Editing a minibinder against a Variovorax GAF domain

The target is a GAF domain-containing protein from an unclassified Variovorax: MSAHPTPEFEATFAAISERLRQRIGHRLLTVSRVLPHEPSVERIYSSQPEAYPIHGRKPRDTTEWTALMERGECFVANHPDHFGPHFSDLPAIVGQGLGAVINIPILDGRRMLGTLNLLDKAGAYGGPVLDACLAVRDQAKEGFFQHEQWIAQRPA

The starting binder is a 67-residue miniprotein: MKKPDFQVLIDGVLFEVEFKKEGDEVKIKVKTNKPPTEEQEKRSKEWVEILLPAFVKGVKLNFFFFV

The site centers on a target strand, C74 to A77, with nearby loops and helices. The binder's first strand pairs with it through backbone hydrogen bonds, while the binder's helix lies across the target's W65, L68, M69 and F75, with salt bridges to R71 and E73 alongside. All structures and binding outcomes here come from prediction, not experiment. Each round edits the baseline, the best design so far. Edited residues always belong to the binder, and the partners named for them belong to the target.

Round 1 is E46W/K60E/F65S. On the binder's helix, E46 forms a salt bridge with R71, while K60 in a loop and F65 in the fourth strand have no steady partner. Predicted binding is far weaker, and the complex has no reliable pose. Tryptophan cannot replace the charge pairing, which may be the cause, though the other edits could disturb the binder's fold.

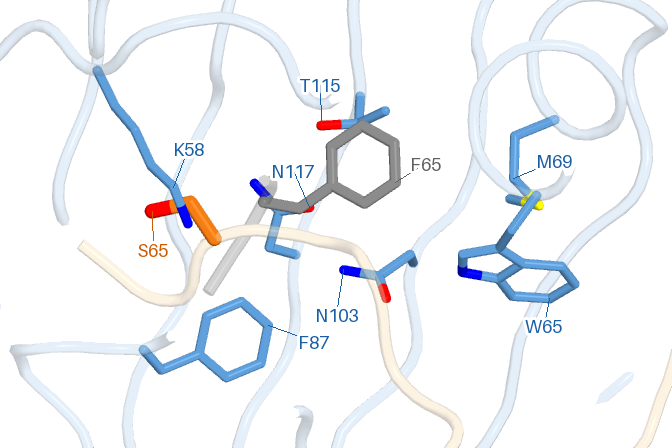
F65S near the target's W65, M69 and F87, with the old side chain gray, the new one orange and target residues blue. Here and below, any dashes link polar atoms that lie close in one sampled model; a bond that most other predictions lack is treated as absent in the text.

Round 2, I50H/F55H/F64Q, changes a helix isoleucine that rests on E64 and L68, along with two phenylalanines that make no lasting target contact. Predicted binding is about the same, so the baseline stays. H50 keeps both partners and adds W65, which suggests that this patch accepts a polar ring without rewarding it.

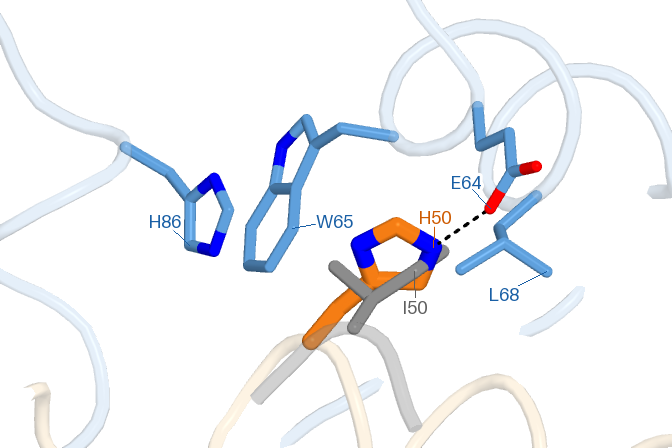
I50H with the target's E64, W65, L68 and H86.

In round 3, F66V/V67I alters the binder's last two residues, neither in steady contact with the target. The predicted effect is neutral. The new side chains also stay off the interface, and although the pose shifts to bring the binder's P53 against the target's H82, the edits are not kept.

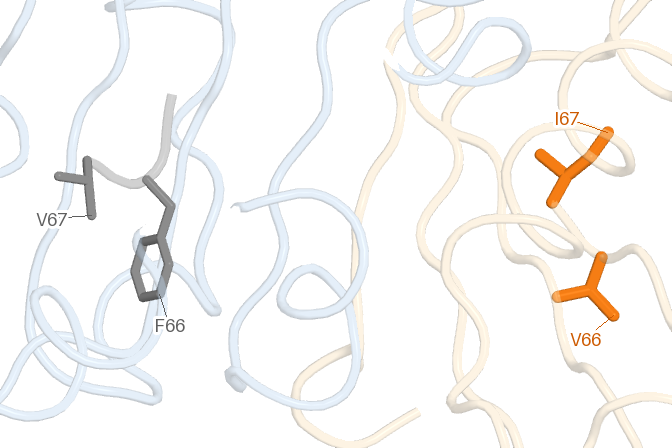
F66V/V67I, with the old binder laid onto the new pose and no target residue near enough to draw.

Round 4 tries V8W/F55T/F66R. V8, in the pairing strand, only grazes C74 and F75, and the two phenylalanines have no regular partners. The predicted effect is strongly negative, leaving no trustworthy pose. Positions 55 and 66 have tolerated other changes, so I suspect that tryptophan crowds the paired strands, but the edit is not tested alone.

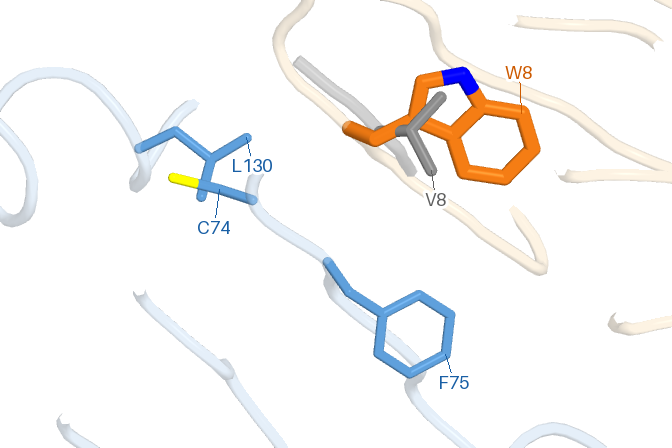
V8W beside the target's C74, F75 and L130.

Round 5 makes the single edit L51F, at a helix leucine lying against W65 and F75. Predicted binding holds level. F51 retains those contacts and reaches H86, while the binder's P4 picks up N78 and G126. The added contacts apparently bring no net benefit, and the leucine stays.

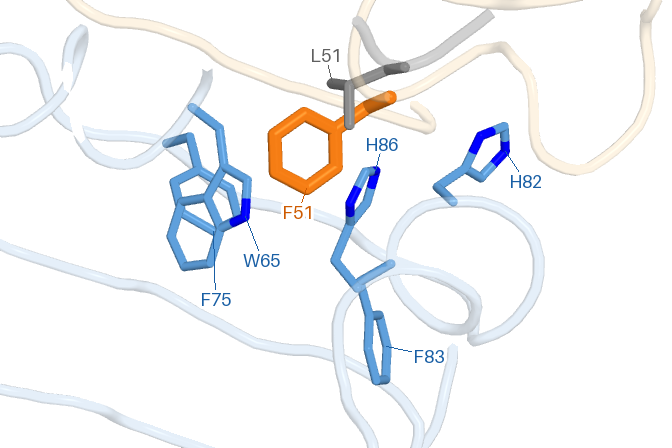
L51F among the target's W65, F75, H82 and H86.

Round 6 is Q7R. In the first strand, Q7 pairs backbone to backbone with V76, leans on its side chain and hydrogen bonds to the backbone of Y125. Predicted binding is stronger, and this becomes the baseline. R7 keeps all of that and adds a hydrogen bond to the backbone of G127, probably because arginine's long reach and multiple donors suit the loop's carbonyls. The pose also shifts, settling the binder's V8 onto F75.

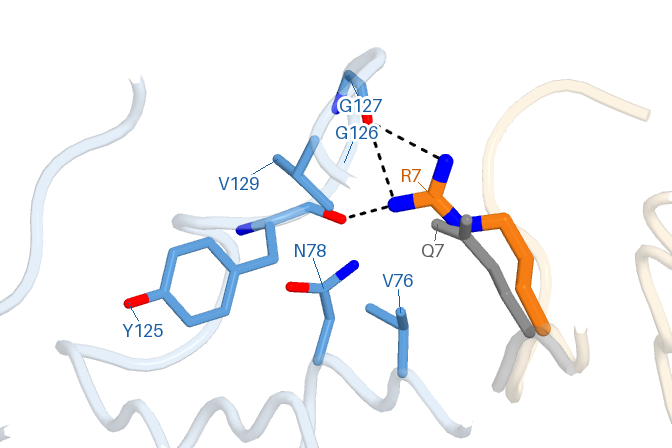
Q7R with the target's V76, Y125, G126 and G127.

Round 7 tests I50F. In the shifted pose, I50 touches E64, W65, L68 and H86, with a backbone-mediated hydrogen bond to H86. There is no appreciable change in predicted binding, and the edit is set aside. F50 makes the same contacts, so the patch seems to have room for a larger hydrophobic group.

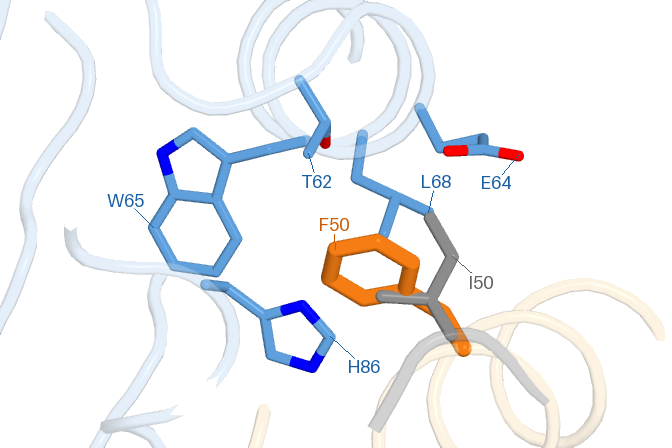
I50F against the target's E64, W65, L68 and H86.

Round 8 combines V8A/I10V/L51Y. The binder's V8 and L51 both sit on F75, and I10 sits against E73. Predicted binding drops sharply, and no dependable pose emerges. Trimming two strand side chains may remove needed packing, or the tyrosine hydroxyl may fit poorly where phenylalanine was tolerated. These possibilities cannot be separated here.

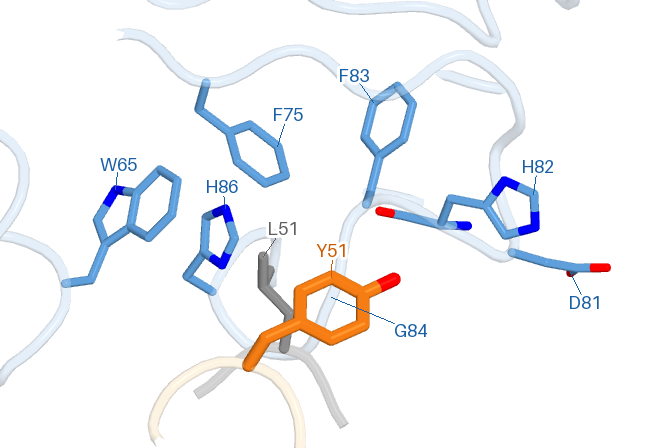
L51Y near the target's W65, F75, H82 and H86.

Next, round 9 makes L9K/I10L/E46W. L9 pairs with the backbone of C74 and nestles against C74 and L134, I10 contacts E73, and E46 bridges to R71. The predicted effect is heavily negative, with the binder's placement uncertain. Putting a charge on a hydrophobic patch and removing a salt bridge are both plausible costs, and either might be enough.

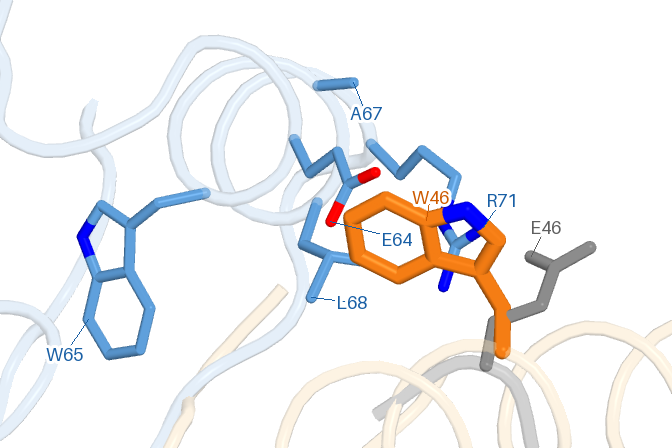
E46W, with the variant laid onto the earlier pose, near the target's E64, L68 and R71.

Round 10 is W47L alone. This helix tryptophan lies among W65, L68, M69, E73 and F75, and hydrogen bonds to E73. With leucine there, predicted binding is much weaker and no convincing pose remains. The tryptophan looks like an anchor, since leucine, though hydrophobic, offers neither the indole's broad face nor its NH donor.

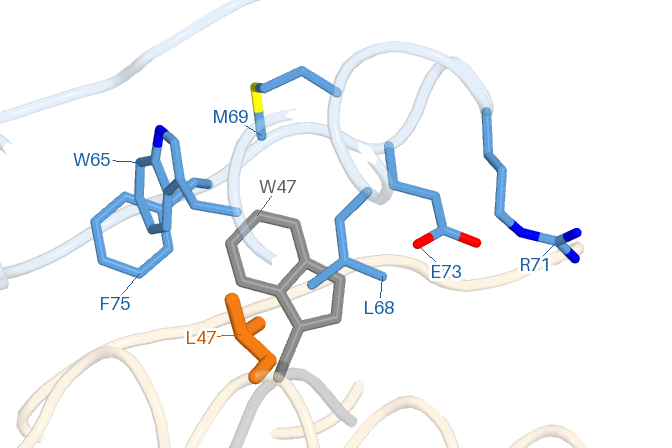
W47L among the target's W65, L68, M69, E73 and F75.

Round 11, R7K/L9A, edits two residues of the pairing strand. R7 engages V76 and the backbone of Y125 and G127, and L9 contacts C74 and L134. Predicted binding is weaker. K7 preserves the arginine's contacts and adds the backbone of G126, whereas A9 keeps its strand pairing but loses its side-chain packing. The binder's I50 also loses its hydrogen bond to H86. The missing leucine bulk is the likelier cause, though lysine may contribute.

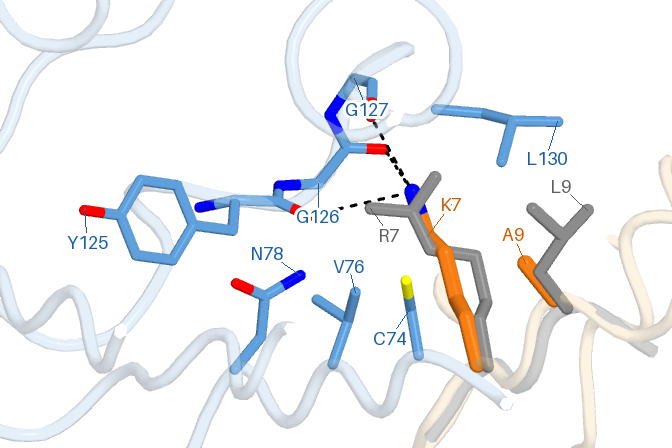
R7K/L9A with the target's C74, V76, Y125, G126 and G127.

In round 12, R7Q/W47L returns the arginine that reaches Y125 and G127 to glutamine, and replaces the tryptophan lying on the patch around L68 and F75. The predicted effect is large and negative, with no credible pose. W47L did this by itself, so we learn little about position 7.

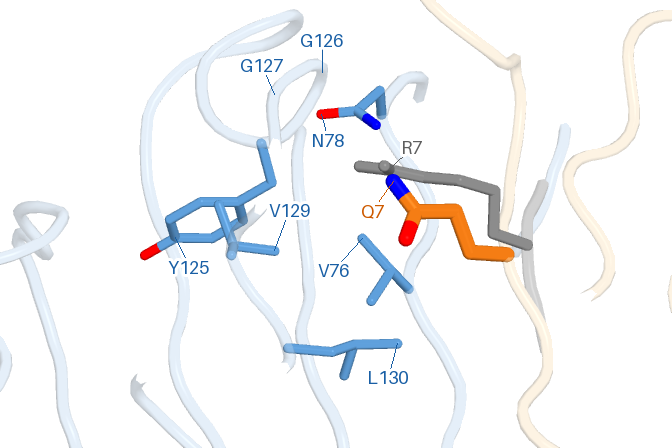
R7Q beside the target's V76, Y125 and G127.

Round 13 pairs D5H/I50F. At the start of the first strand, D5 now touches and hydrogen bonds to H82, while I50 contacts E64, W65, L68 and H86. The predicted effect is positive, and both edits enter the baseline. H5 stays against H82, keeping the backbone-mediated hydrogen bond but not the side-chain one. F50 keeps the packing and loses the hydrogen bond to H86. Because I50F alone was neutral, the gain probably needs D5H, by itself or in combination, but the contacts do not explain it.

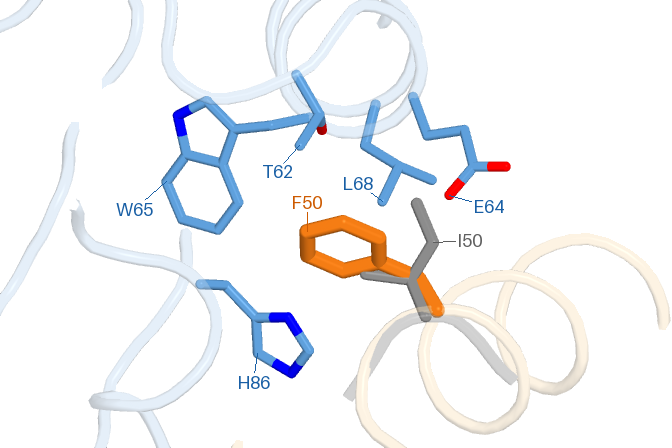
I50F with the target's T62, E64, W65, L68 and H86.

Round 14 is V8Y/L9I/F50Y. V8 rests on F75, L9 on C74 and L134, and F50 on the patch spanning E64, W65, L68 and H86. Predicted binding is far weaker. Y8 only brushes C74 and F75, I9 trades L134 for L130, and the binder's R43 loses a backbone-mediated hydrogen bond to R71. Y50 holds its contacts and gains a hydrogen bond to H86, so poorer fit along the strand seems the better explanation, though no edit is isolated.

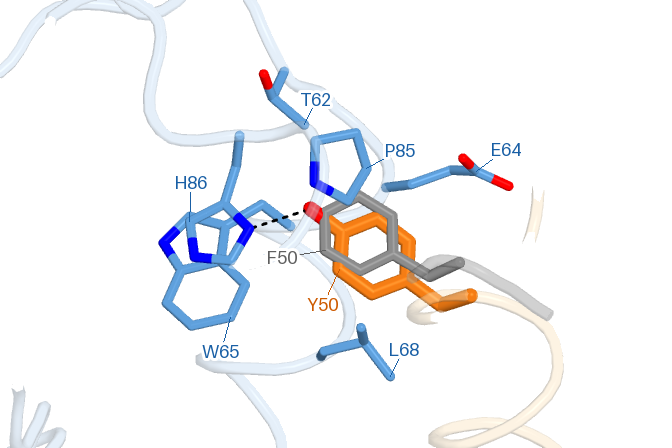
F50Y near the target's E64, W65, L68, P85 and H86.

Round 15, K3E, reverses a charge in the binder's N-terminal loop, where the lysine has no steady partner. Predicted binding is essentially unchanged, and the baseline stands. E3 finds no partner either, as expected of a position outside the interface.

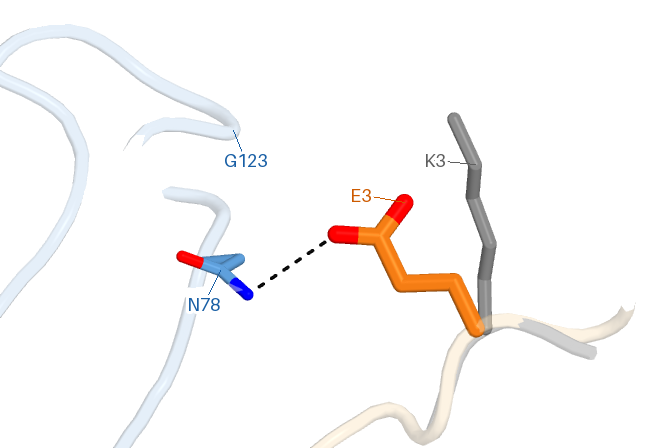
K3E with the target's N78 and G123.

Round 16 brings L9I/L51P, changing the strand leucine on C74 and L134 and the helix leucine on F75. The predicted effect is severely negative, and the pose is unresolved. Proline lacks a backbone NH and may distort the helix. L9I also appeared in an earlier large loss, so it cannot be excused.

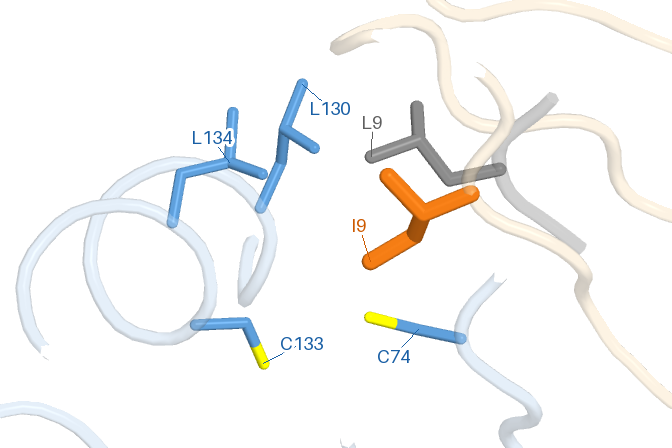
L9I among the target's C74, L130, C133 and L134.

Round 17 tries L51H alone, again at the leucine on F75. Predicted binding stays about where it was, and the edit is not retained. H51 still lies on F75, suggesting that this contact does not depend on leucine's particular shape.

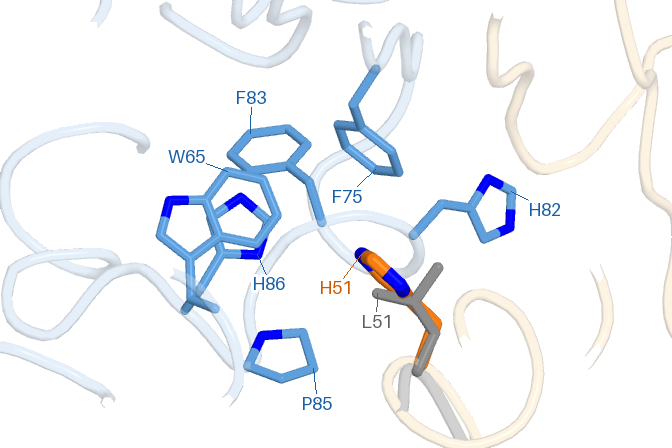
L51H with the target's W65, F75, H82 and H86.

Round 18 is F19Y/E46D/L51V. F19, in the binder's second strand, has no steady target contact, E46 pairs with R71, and L51 touches F75. Predicted binding is stronger, and all three edits are kept. Y19 now lies against H82 and hydrogen bonds to it, D46 preserves the salt bridge, and V51 touches both F75 and H82. Elsewhere the binder's F6 gains A77 and its F50 gains P85, while its H5 loses the hydrogen bond to H82. A closer fit around H82 is a reasonable explanation, but the credit belongs to the set.

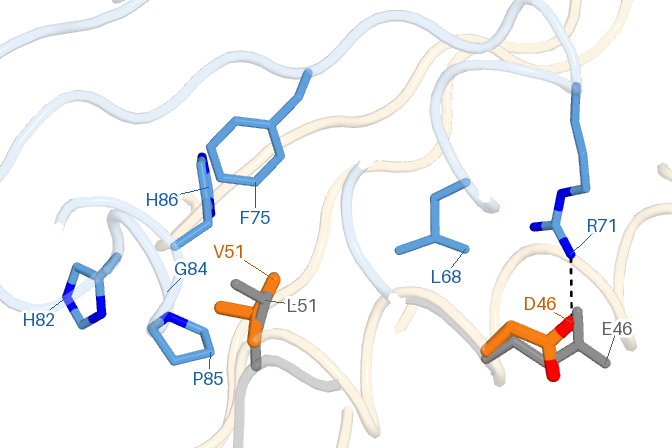
L51V/E46D with the target's L68, R71, F75 and H82.

The best design overall carries D5H/Q7R/F19Y/E46D/I50F/L51V, with a confidently modelled interface and predicted binding far stronger than at the start: MKKPHFRVLIDGVLFEVEYKKEGDEVKIKVKTNKPPTEEQEKRSKDWVEFVLPAFVKGVKLNFFFFV

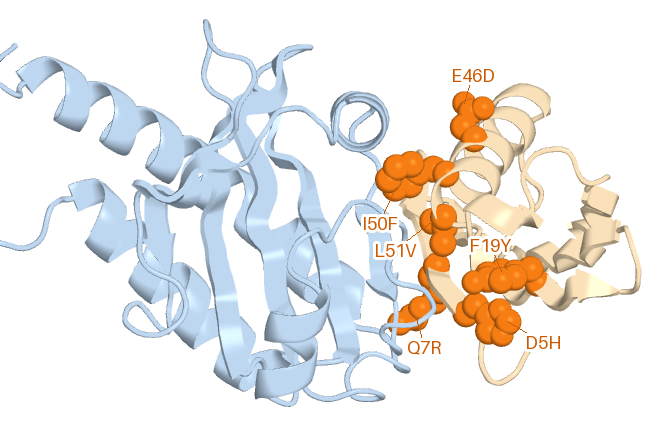
The whole final complex, with the target pale blue, the binder pale orange and side chains that differ from the start as orange spheres.

For this target, the predictions favor a binder strand paired with C74 and V76, next to a helix anchored by W47, whose ring covers the target's L68, M69 and F75 and hydrogen bonds to E73. Along the binder's strand they favor arginine at 7, donating hydrogen bonds to the target loop at Y125 and G127, and the original hydrophobic F6, V8, L9 and I10. Every variant that altered 8, 9 or 10 has weaker predicted binding, though each carried other edits too.

On the binder's helix, the favored designs keep R43 opposite the target's E73 and an acid of either length at 46, opposite R71. Positions 50 and 51 are more permissive, accepting aliphatic residues, phenylalanine or histidine. The best design surrounds the target's H82 with the binder's H5, Y19 and V51, none of them tested singly. The clearest thing to avoid is replacing W47 with a smaller side chain like leucine. The predictions also caution, less directly, against resizing position 8, shrinking, reshaping or charging position 9, tryptophan at 46, and proline or tyrosine at 51.